Minibinder variants against an Actinomycetes restriction endonuclease

The target is a restriction endonuclease from Actinomycetes, or possibly one domain of it. Its site is a mostly helical surface where a hydrophobic patch lies among several arginines and a few acidic residues.

Target sequence: MSRTTVLYDPDGHIEAELPLDRTTHQCLIKAVLAWKGDPGLQAADYHQIALQLTGAARSVATDVRRAAGRLPERRAARALAEYVLDDADQRLAAPLEGTAGCAQERARIVRSLYERLDRLTELAPAPAS

Starting minibinder, 63 residues: NKAFEKLRKKYEKLSNEAFYPALAEVLEVLEENPGLSPKEKEKLFSKEAKKQEKKADKLVKLQ

Predicted structure:
Amino acid sequence: MSRTTVLYDPDGHIEAELPLDRTTHQCLIKAVLAWKGDPGLQAADYHQIALQLTGAARSVATDVRRAAGRLPERRAARALAEYVLDDADQRLAAPLEGTAGCAQERARIVRSLYERLDRLTELAPAPAS
Amino acid sequence: NKAFEKLRKKYEKLSNEAFYPALAEVLEVLEENPGLSPKEKEKLFSKEAKKQEKKADKLVKLQ
């Protein structure tokens, strides 16, 4: 599932050494959260965008859970990550709808999970193999 | 924890993106004070949470 199609690659630059899933997720998040009024999409389009963002949220949540697990149980950053993960799970349990609001809520979830992942990575970088 | 629920409720008007850093600051203060009894941790949590609630009030006014 996390191997989803690249949404925008007009110049073919996304095939560089960067992780494709994160770059794709961040581009989609930025676009969805930039909506100010009615973007004029059909319900089916909103539904597909929300579905993609749900898959992204689950993928990033897996990475957050792994990174948090490298910290001691009593560490504040681990406790926060566990709260953020539980909060994201509750928000994702809402029905998937073909609305701009649902898509934007899902985008906010993914953004918060990436922020959490980055903070955890700064504290406990994965060991080099 | 009544102090936690009050803090979360205060931040509902803003966003989770605002709430998570506020909660992180409270948890970090607790981490910096190891060796406290459970009652002392609860008091410290409540004190620090109130500081974050005041920040939430200020942020709501700016919107």
């Amino acid at each position: 599932m996390s191997r989803t199609t690249v949404l925008y690659d007009p110049d073919g630059h996304i095939e560089a050494e960067l992780p494709l899933d994160r770059t794709t997720h961040q581009c989609l998040i930025k676009a969805v959260l930039a909506w100010k009024g009615d973007p004029g999409l059909q319900a089916a389009d909103y539904h597909q965008i929300a579905l993609q963002l749900t898959g992204a949220a689950r993928s990033v949540a897996t990475d957050v859970r792994r990174a948090a697990g490298r910290l001691p149980e009593r560490r504040a950053a681990r406790a926060l990550a566990e709260y953020v993960l539980d909060d994201a799970d509750q928000r994702l349990a809402a029905p998937l709808e073909g609305t701009a609001g649902c898509a934007q809520e899902r985008a906010r979830i993914v953004r918060s999970l990436y922020e959490r992942l980055d903070r955890l990575t700064e504290l406990a970088p994965a060991p080099a193999s | 924890n009544k102090a936690f629920e009050k803090l979360r409720k205060k931040y509902e008007k803003l966003s989770n993106e605002a709430f998570y850093p506020a909660l992180a600051e409270v948890l970090e203060v607790l981490e910096e004070n190891p060796g406290l009894s459970p009652k002392e941790k609860e008091k410290l949590f409540s004190k620090e949470a109130k500081k974050q609630e005041k920040k939430a009030d200020k942020l709501v006014k700016l919107q």

All structures and outcomes here are computational predictions about the interface, and none comes from an experiment.

At the start, binder helix 2 lays F19, Y20, L23 and L27 across target A76, A79, L80, Y83 and V84, flanked by salt bridges from binder E17 and E31. F4 reaches in from helix 1. Each round makes one mutation in the working design, the best variant so far. Throughout, residues numbered 74 and above are the target's, and the rest are the binder's.

Round 1 makes Y20L in helix 2, where the tyrosine rests on target Y83 and V84 and hydrogen bonds to D87. The variant is inferior by the score, and Y20 stays. The binder can no longer be placed with confidence, perhaps because leucine lacks both the broad ring and the hydroxyl.

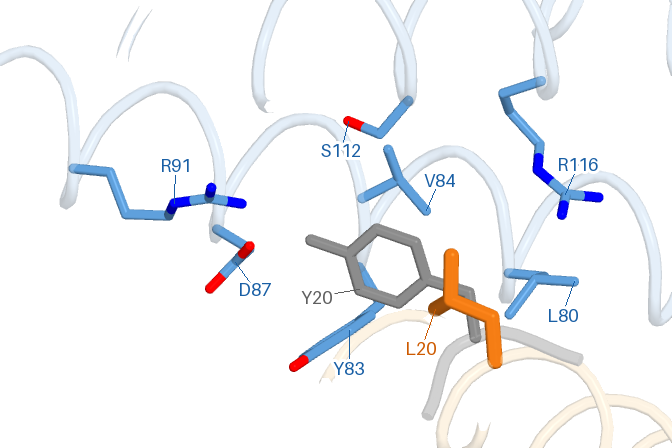
Y20L, with the old side chain in gray, the new one in orange and target residues, including Y83, V84 and D87, in blue. In every panel, a dashed line is a polar contact in that particular model; some don't hold up in repeat predictions, and the text doesn't count them.

In round 2, L27M replaces a helix 2 leucine that sits against target A76, A79 and L80. This is computed to be unfavorable and is dropped. No reliable binding mode emerges, which suggests that branched leucine fits this patch better than the more flexible methionine.

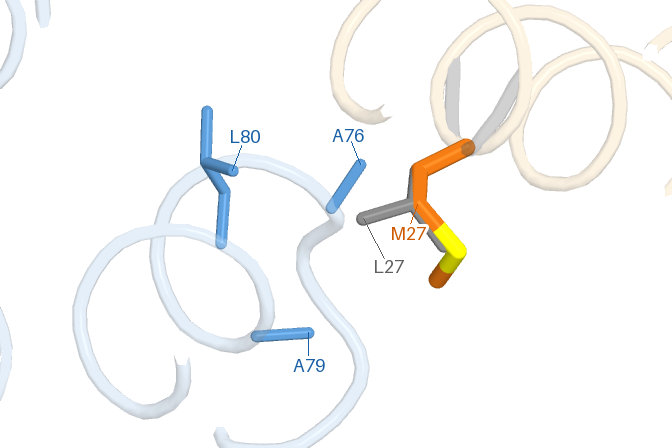
L27M, laid onto the earlier design's pose, beside target A76, A79 and L80.

Round 3 tries V60L in helix 3, at a valine with no consistent target contact. By the score it is inferior, so valine remains. The binder's placement becomes uncertain, for reasons the contacts do not explain.

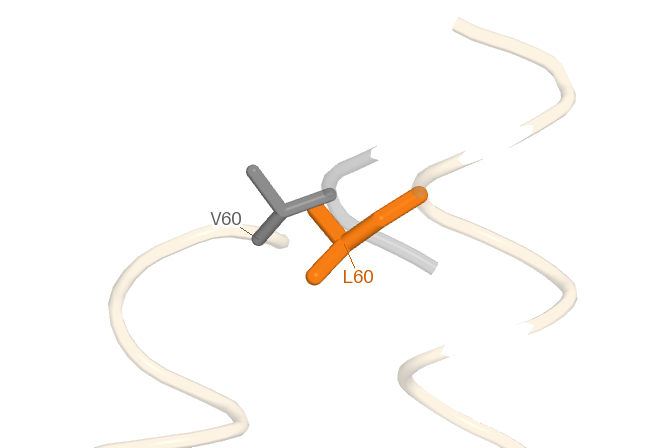
V60L, with no target residue close enough to draw.

Round 4 brings A24E to helix 2, where alanine only grazes target L80. The result is far superior by the score and becomes the working design. E24 lies against L80 and forms salt bridges with target R116 and R119, while binder E28 also pairs with R119. Glutamate probably suits this border of the patch because its methylenes can cover leucine while its charged tip faces basic surroundings.

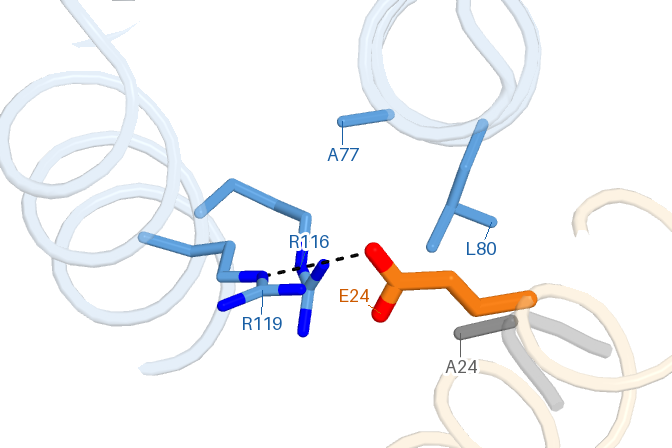
A24E with target A77, L80, R116 and R119.

In round 5, F4I exchanges the helix 1 ring that leans on target Y83 for a branched aliphatic chain. The mutation is computed to be favorable and is kept. I4 still meets Y83, and binder R8 now hydrogen bonds to Y83 and pairs with D87, though close to the like-charged R91. The salt bridges of E24 and E28 disappear, so those particular pairs seem dispensable. A smaller residue may let helix 1 settle differently against the target.

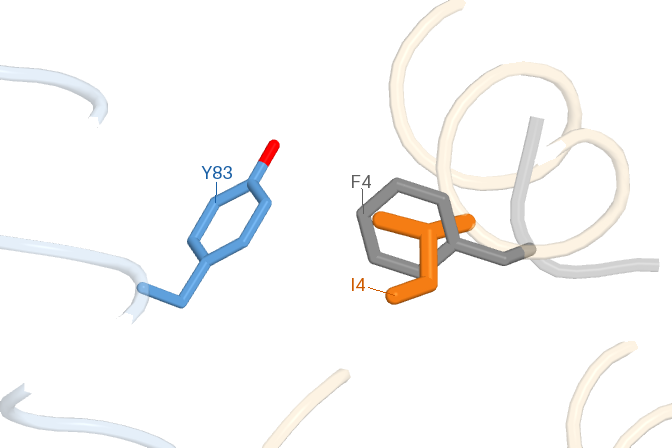
F4I next to target Y83.

Round 6 makes E24L, at a glutamate whose remaining contact is with target L80. It is far inferior by the score, and E24 is retained. The prediction yields no dependable arrangement of the complex. Even without steady salt bridges, an acid may complement the nearby arginines in a way that a purely hydrophobic side chain cannot.

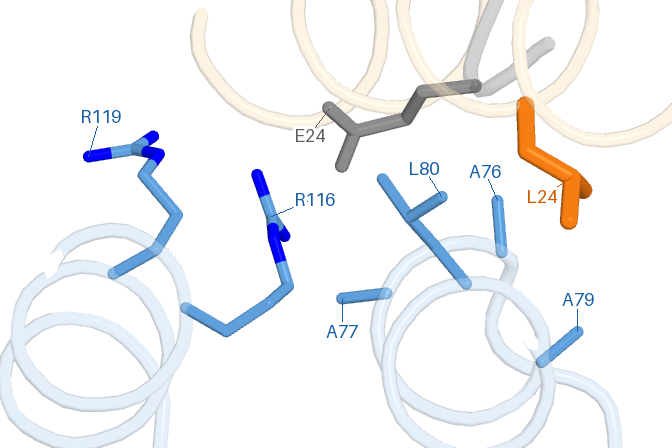
E24L among target residues including L80, R116 and R119.

With I4V, round 7 shortens the helix 1 side chain touching target Y83. The score is essentially unchanged, and I4 stays. Valine reaches Y83 too, so the extra carbon of isoleucine appears to add little.

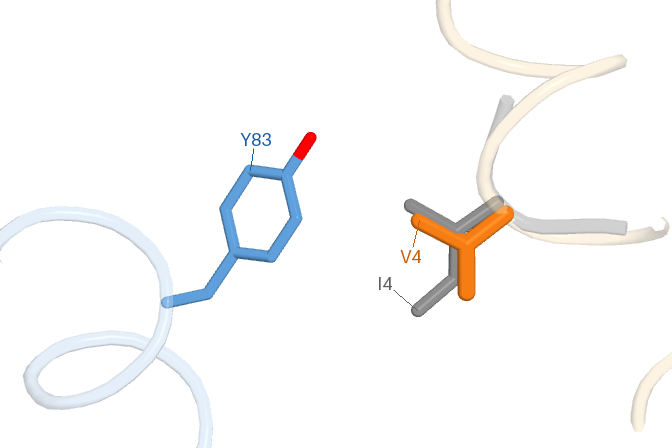
I4V beside target Y83.

Round 8 introduces K41W in helix 3, where lysine has no lasting contact with the target. The change is computed to be neutral and is not carried forward. Tryptophan finds no steady partner either, presumably because the position lies outside the interface.

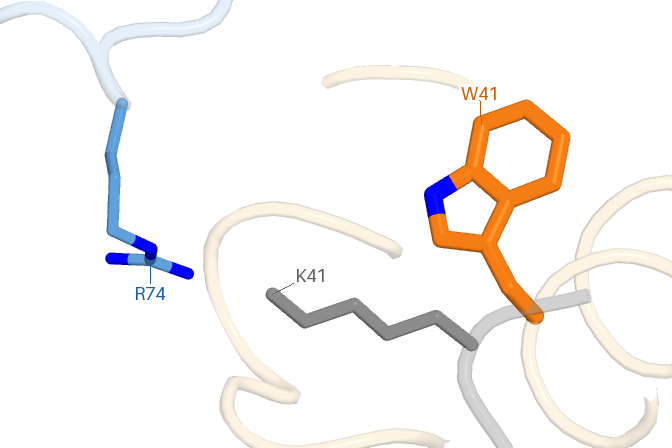
K41W with target R74.

In round 9, E31R reverses the charge of a helix 2 glutamate that lies against target R75 and A76 and forms a salt bridge with R75. This is computed to be strongly unfavorable and is discarded. The binder has no well-defined position on the target. A long, positive side chain is likely to be repelled or crowded beside the loop carrying R74 and R75.

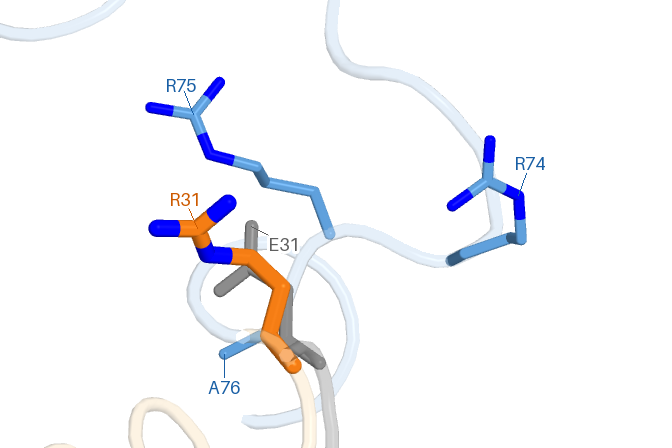
E31R near target R74, R75 and A76.

Round 10 makes N16E in helix 2, where asparagine just brushes target D87 and R91. Superior by the score, this variant takes over as the working design. E16 forms a salt bridge with R91 but also sits near the acidic D87. Binder Y20 loses its hydrogen bond to D87, and binder E17 is no longer close to the like-charged E115. The new charge pair plausibly outweighs the costs, and Y20 may matter more for its ring than for its hydroxyl.

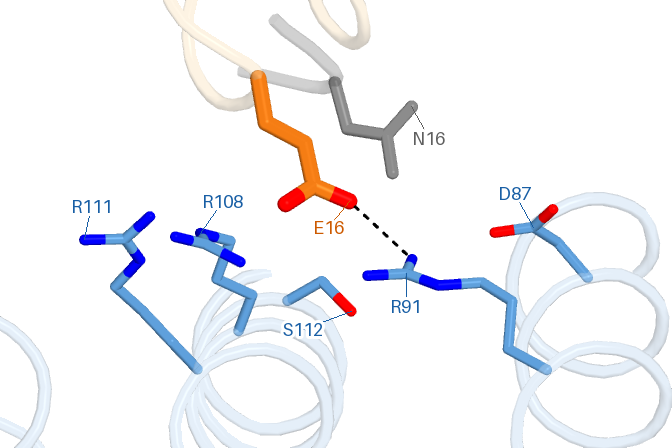
N16E with target residues including D87, R91 and R108.

In round 11, R8K alters the helix 1 arginine that hydrogen bonds to target Y83, pairs with D87 and lies near R91. Lysine is inferior by the score, so R8 remains. K8 only skims Y83 and D87, and binder E17 is again near E115. Positive charge alone seems insufficient, probably because engaging both partners takes arginine's longer reach and broad guanidinium group.

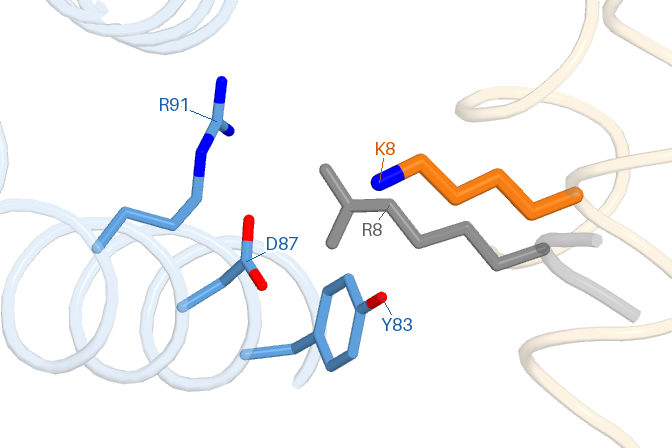
R8K beside target Y83, D87 and R91.

Round 12 tries E31Y. In the working design, the glutamate contacts target R75 and A76, with a salt bridge to R75 and backbone hydrogen bonds involving R74 and A76. The mutation is computed to be highly unfavorable and is set aside. Tyrosine spreads over R74, R75, A76 and A79 but makes none of those polar links. Its bulk may sit poorly against the loop despite the wider contact.

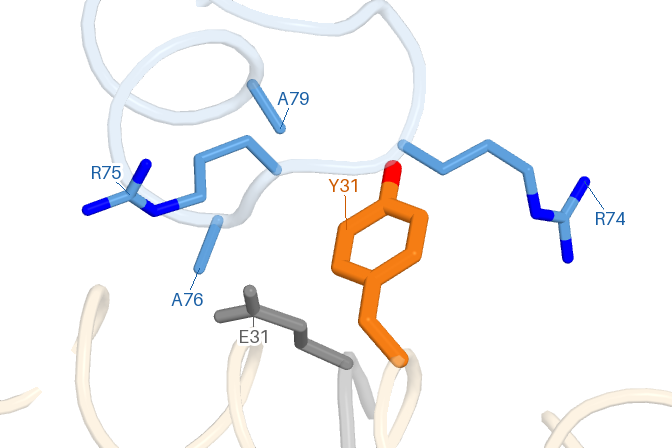
E31Y with target R74, R75, A76 and A79.

Round 13 makes P21D, at a helix 2 proline that has no regular contact with the target. This is computed to be favorable and joins the working design. D21 has no steady contact either, but binder E17 switches its salt bridge from target R111 to R116 and comes close to E115. The benefit is probably indirect: removing proline may regularize the helix, and added negative charge may suit the arginine-rich site.

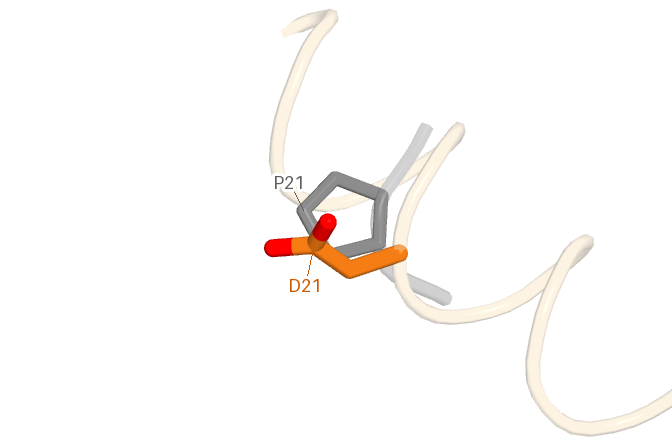
P21D, with no target residue within drawing distance.

In round 14, E16D shortens the acid that pairs with target R91 and lies near D87. The two designs are about level by the score, and E16 stays. Aspartate keeps the R91 salt bridge and avoids D87, while binder Y20 regains its hydrogen bond to D87 and E31 rests on A76. The negative charge seems to count for more than its reach.

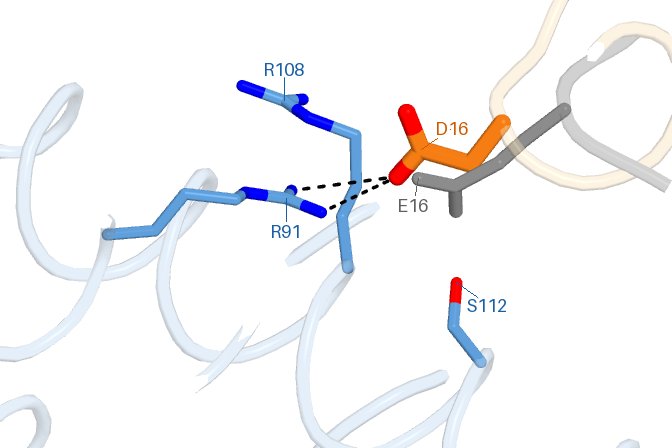
E16D near target R91, R108 and S112.

Round 15 uses E17A to remove a helix 2 acid paired with target R116 and close to E115. The computed effect is negligible, leaving E17 in place. Alanine makes no steady contact, so the lost attraction and the relieved repulsion may roughly cancel.

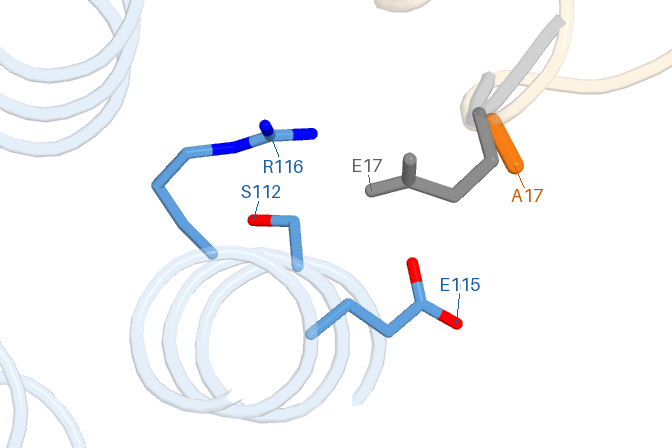
E17A with target S112, E115 and R116.

In round 16, I4L moves the branch point of the side chain resting on target Y83. The score stays about the same, and I4 is retained. Leucine also contacts Y83, and binder L30 gains a backbone hydrogen bond to R74. The exact aliphatic shape apparently matters little here.

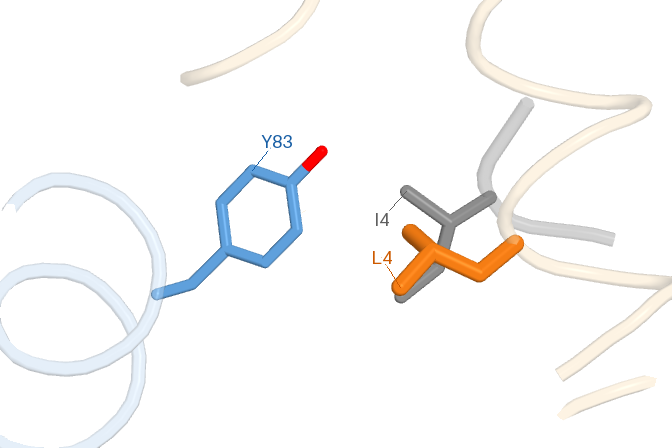
I4L alongside target Y83.

Round 17 makes E31A, trimming the glutamate that lies against and pairs with target R75 and has backbone hydrogen bonds involving R74 and A76. It is computed to be neutral, and E31 stays. Alanine makes only light contact with R74 and A76. The glutamate's polar links therefore look dispensable, and the penalties for arginine and tyrosine more likely reflect what they add, namely bulk and, for arginine, positive charge.

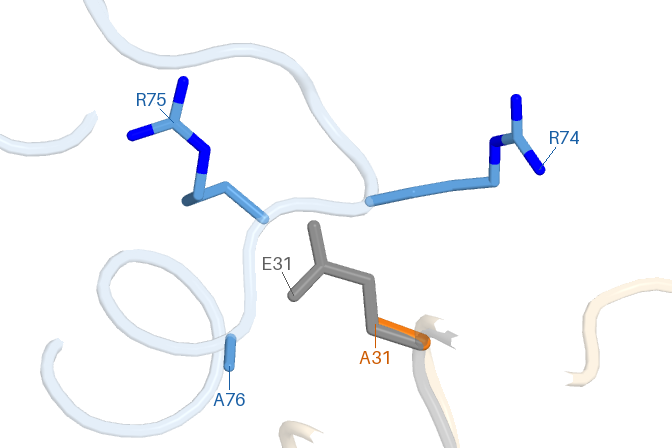
E31A beside target R74, R75 and A76.

The best design overall is the one from round 13, carrying F4I, N16E, P21D and A24E. It is far superior to the start by the score, and its interface is predicted with confidence.

Final sequence: NKAIEKLRKKYEKLSEEAFYDALEEVLEVLEENPGLSPKEKEKLFSKEAKKQEKKADKLVKLQ

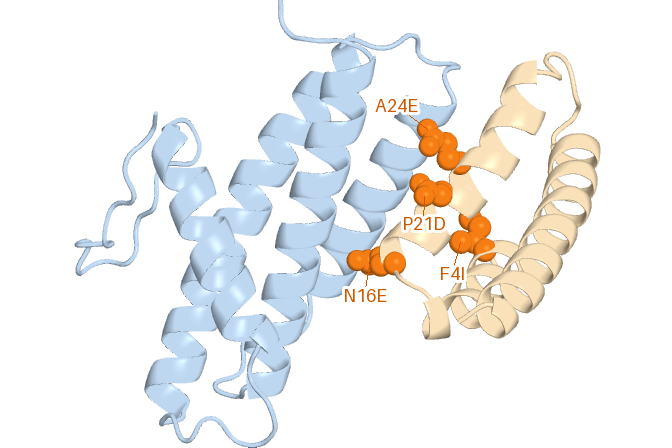
The whole final complex, with the target in pale blue, the binder in pale orange and the side chains that differ from the start as orange spheres.

The predictions favor a binder whose helix 2 covers the hydrophobic patch around target L80 and Y83 with F19, Y20, L23 and L27. Tyrosine is preferred to leucine at 20 and leucine to methionine at 27, while 19 and 23 are untested. From helix 1, they favor isoleucine, valine or leucine at 4 against Y83, and arginine at 8 to engage both Y83 and D87.

Around that center they favor acids: glutamate at 24 beside target L80 and its neighboring arginines, either glutamate or aspartate at 16 facing R91, and aspartate over proline at 21. Binder positions 17 and 31 accept glutamate or alanine. The choices to avoid most, as computed, are leucine at 24 and arginine or tyrosine at 31, followed by lysine at 8, phenylalanine at 4 and, away from the interface, leucine at 60.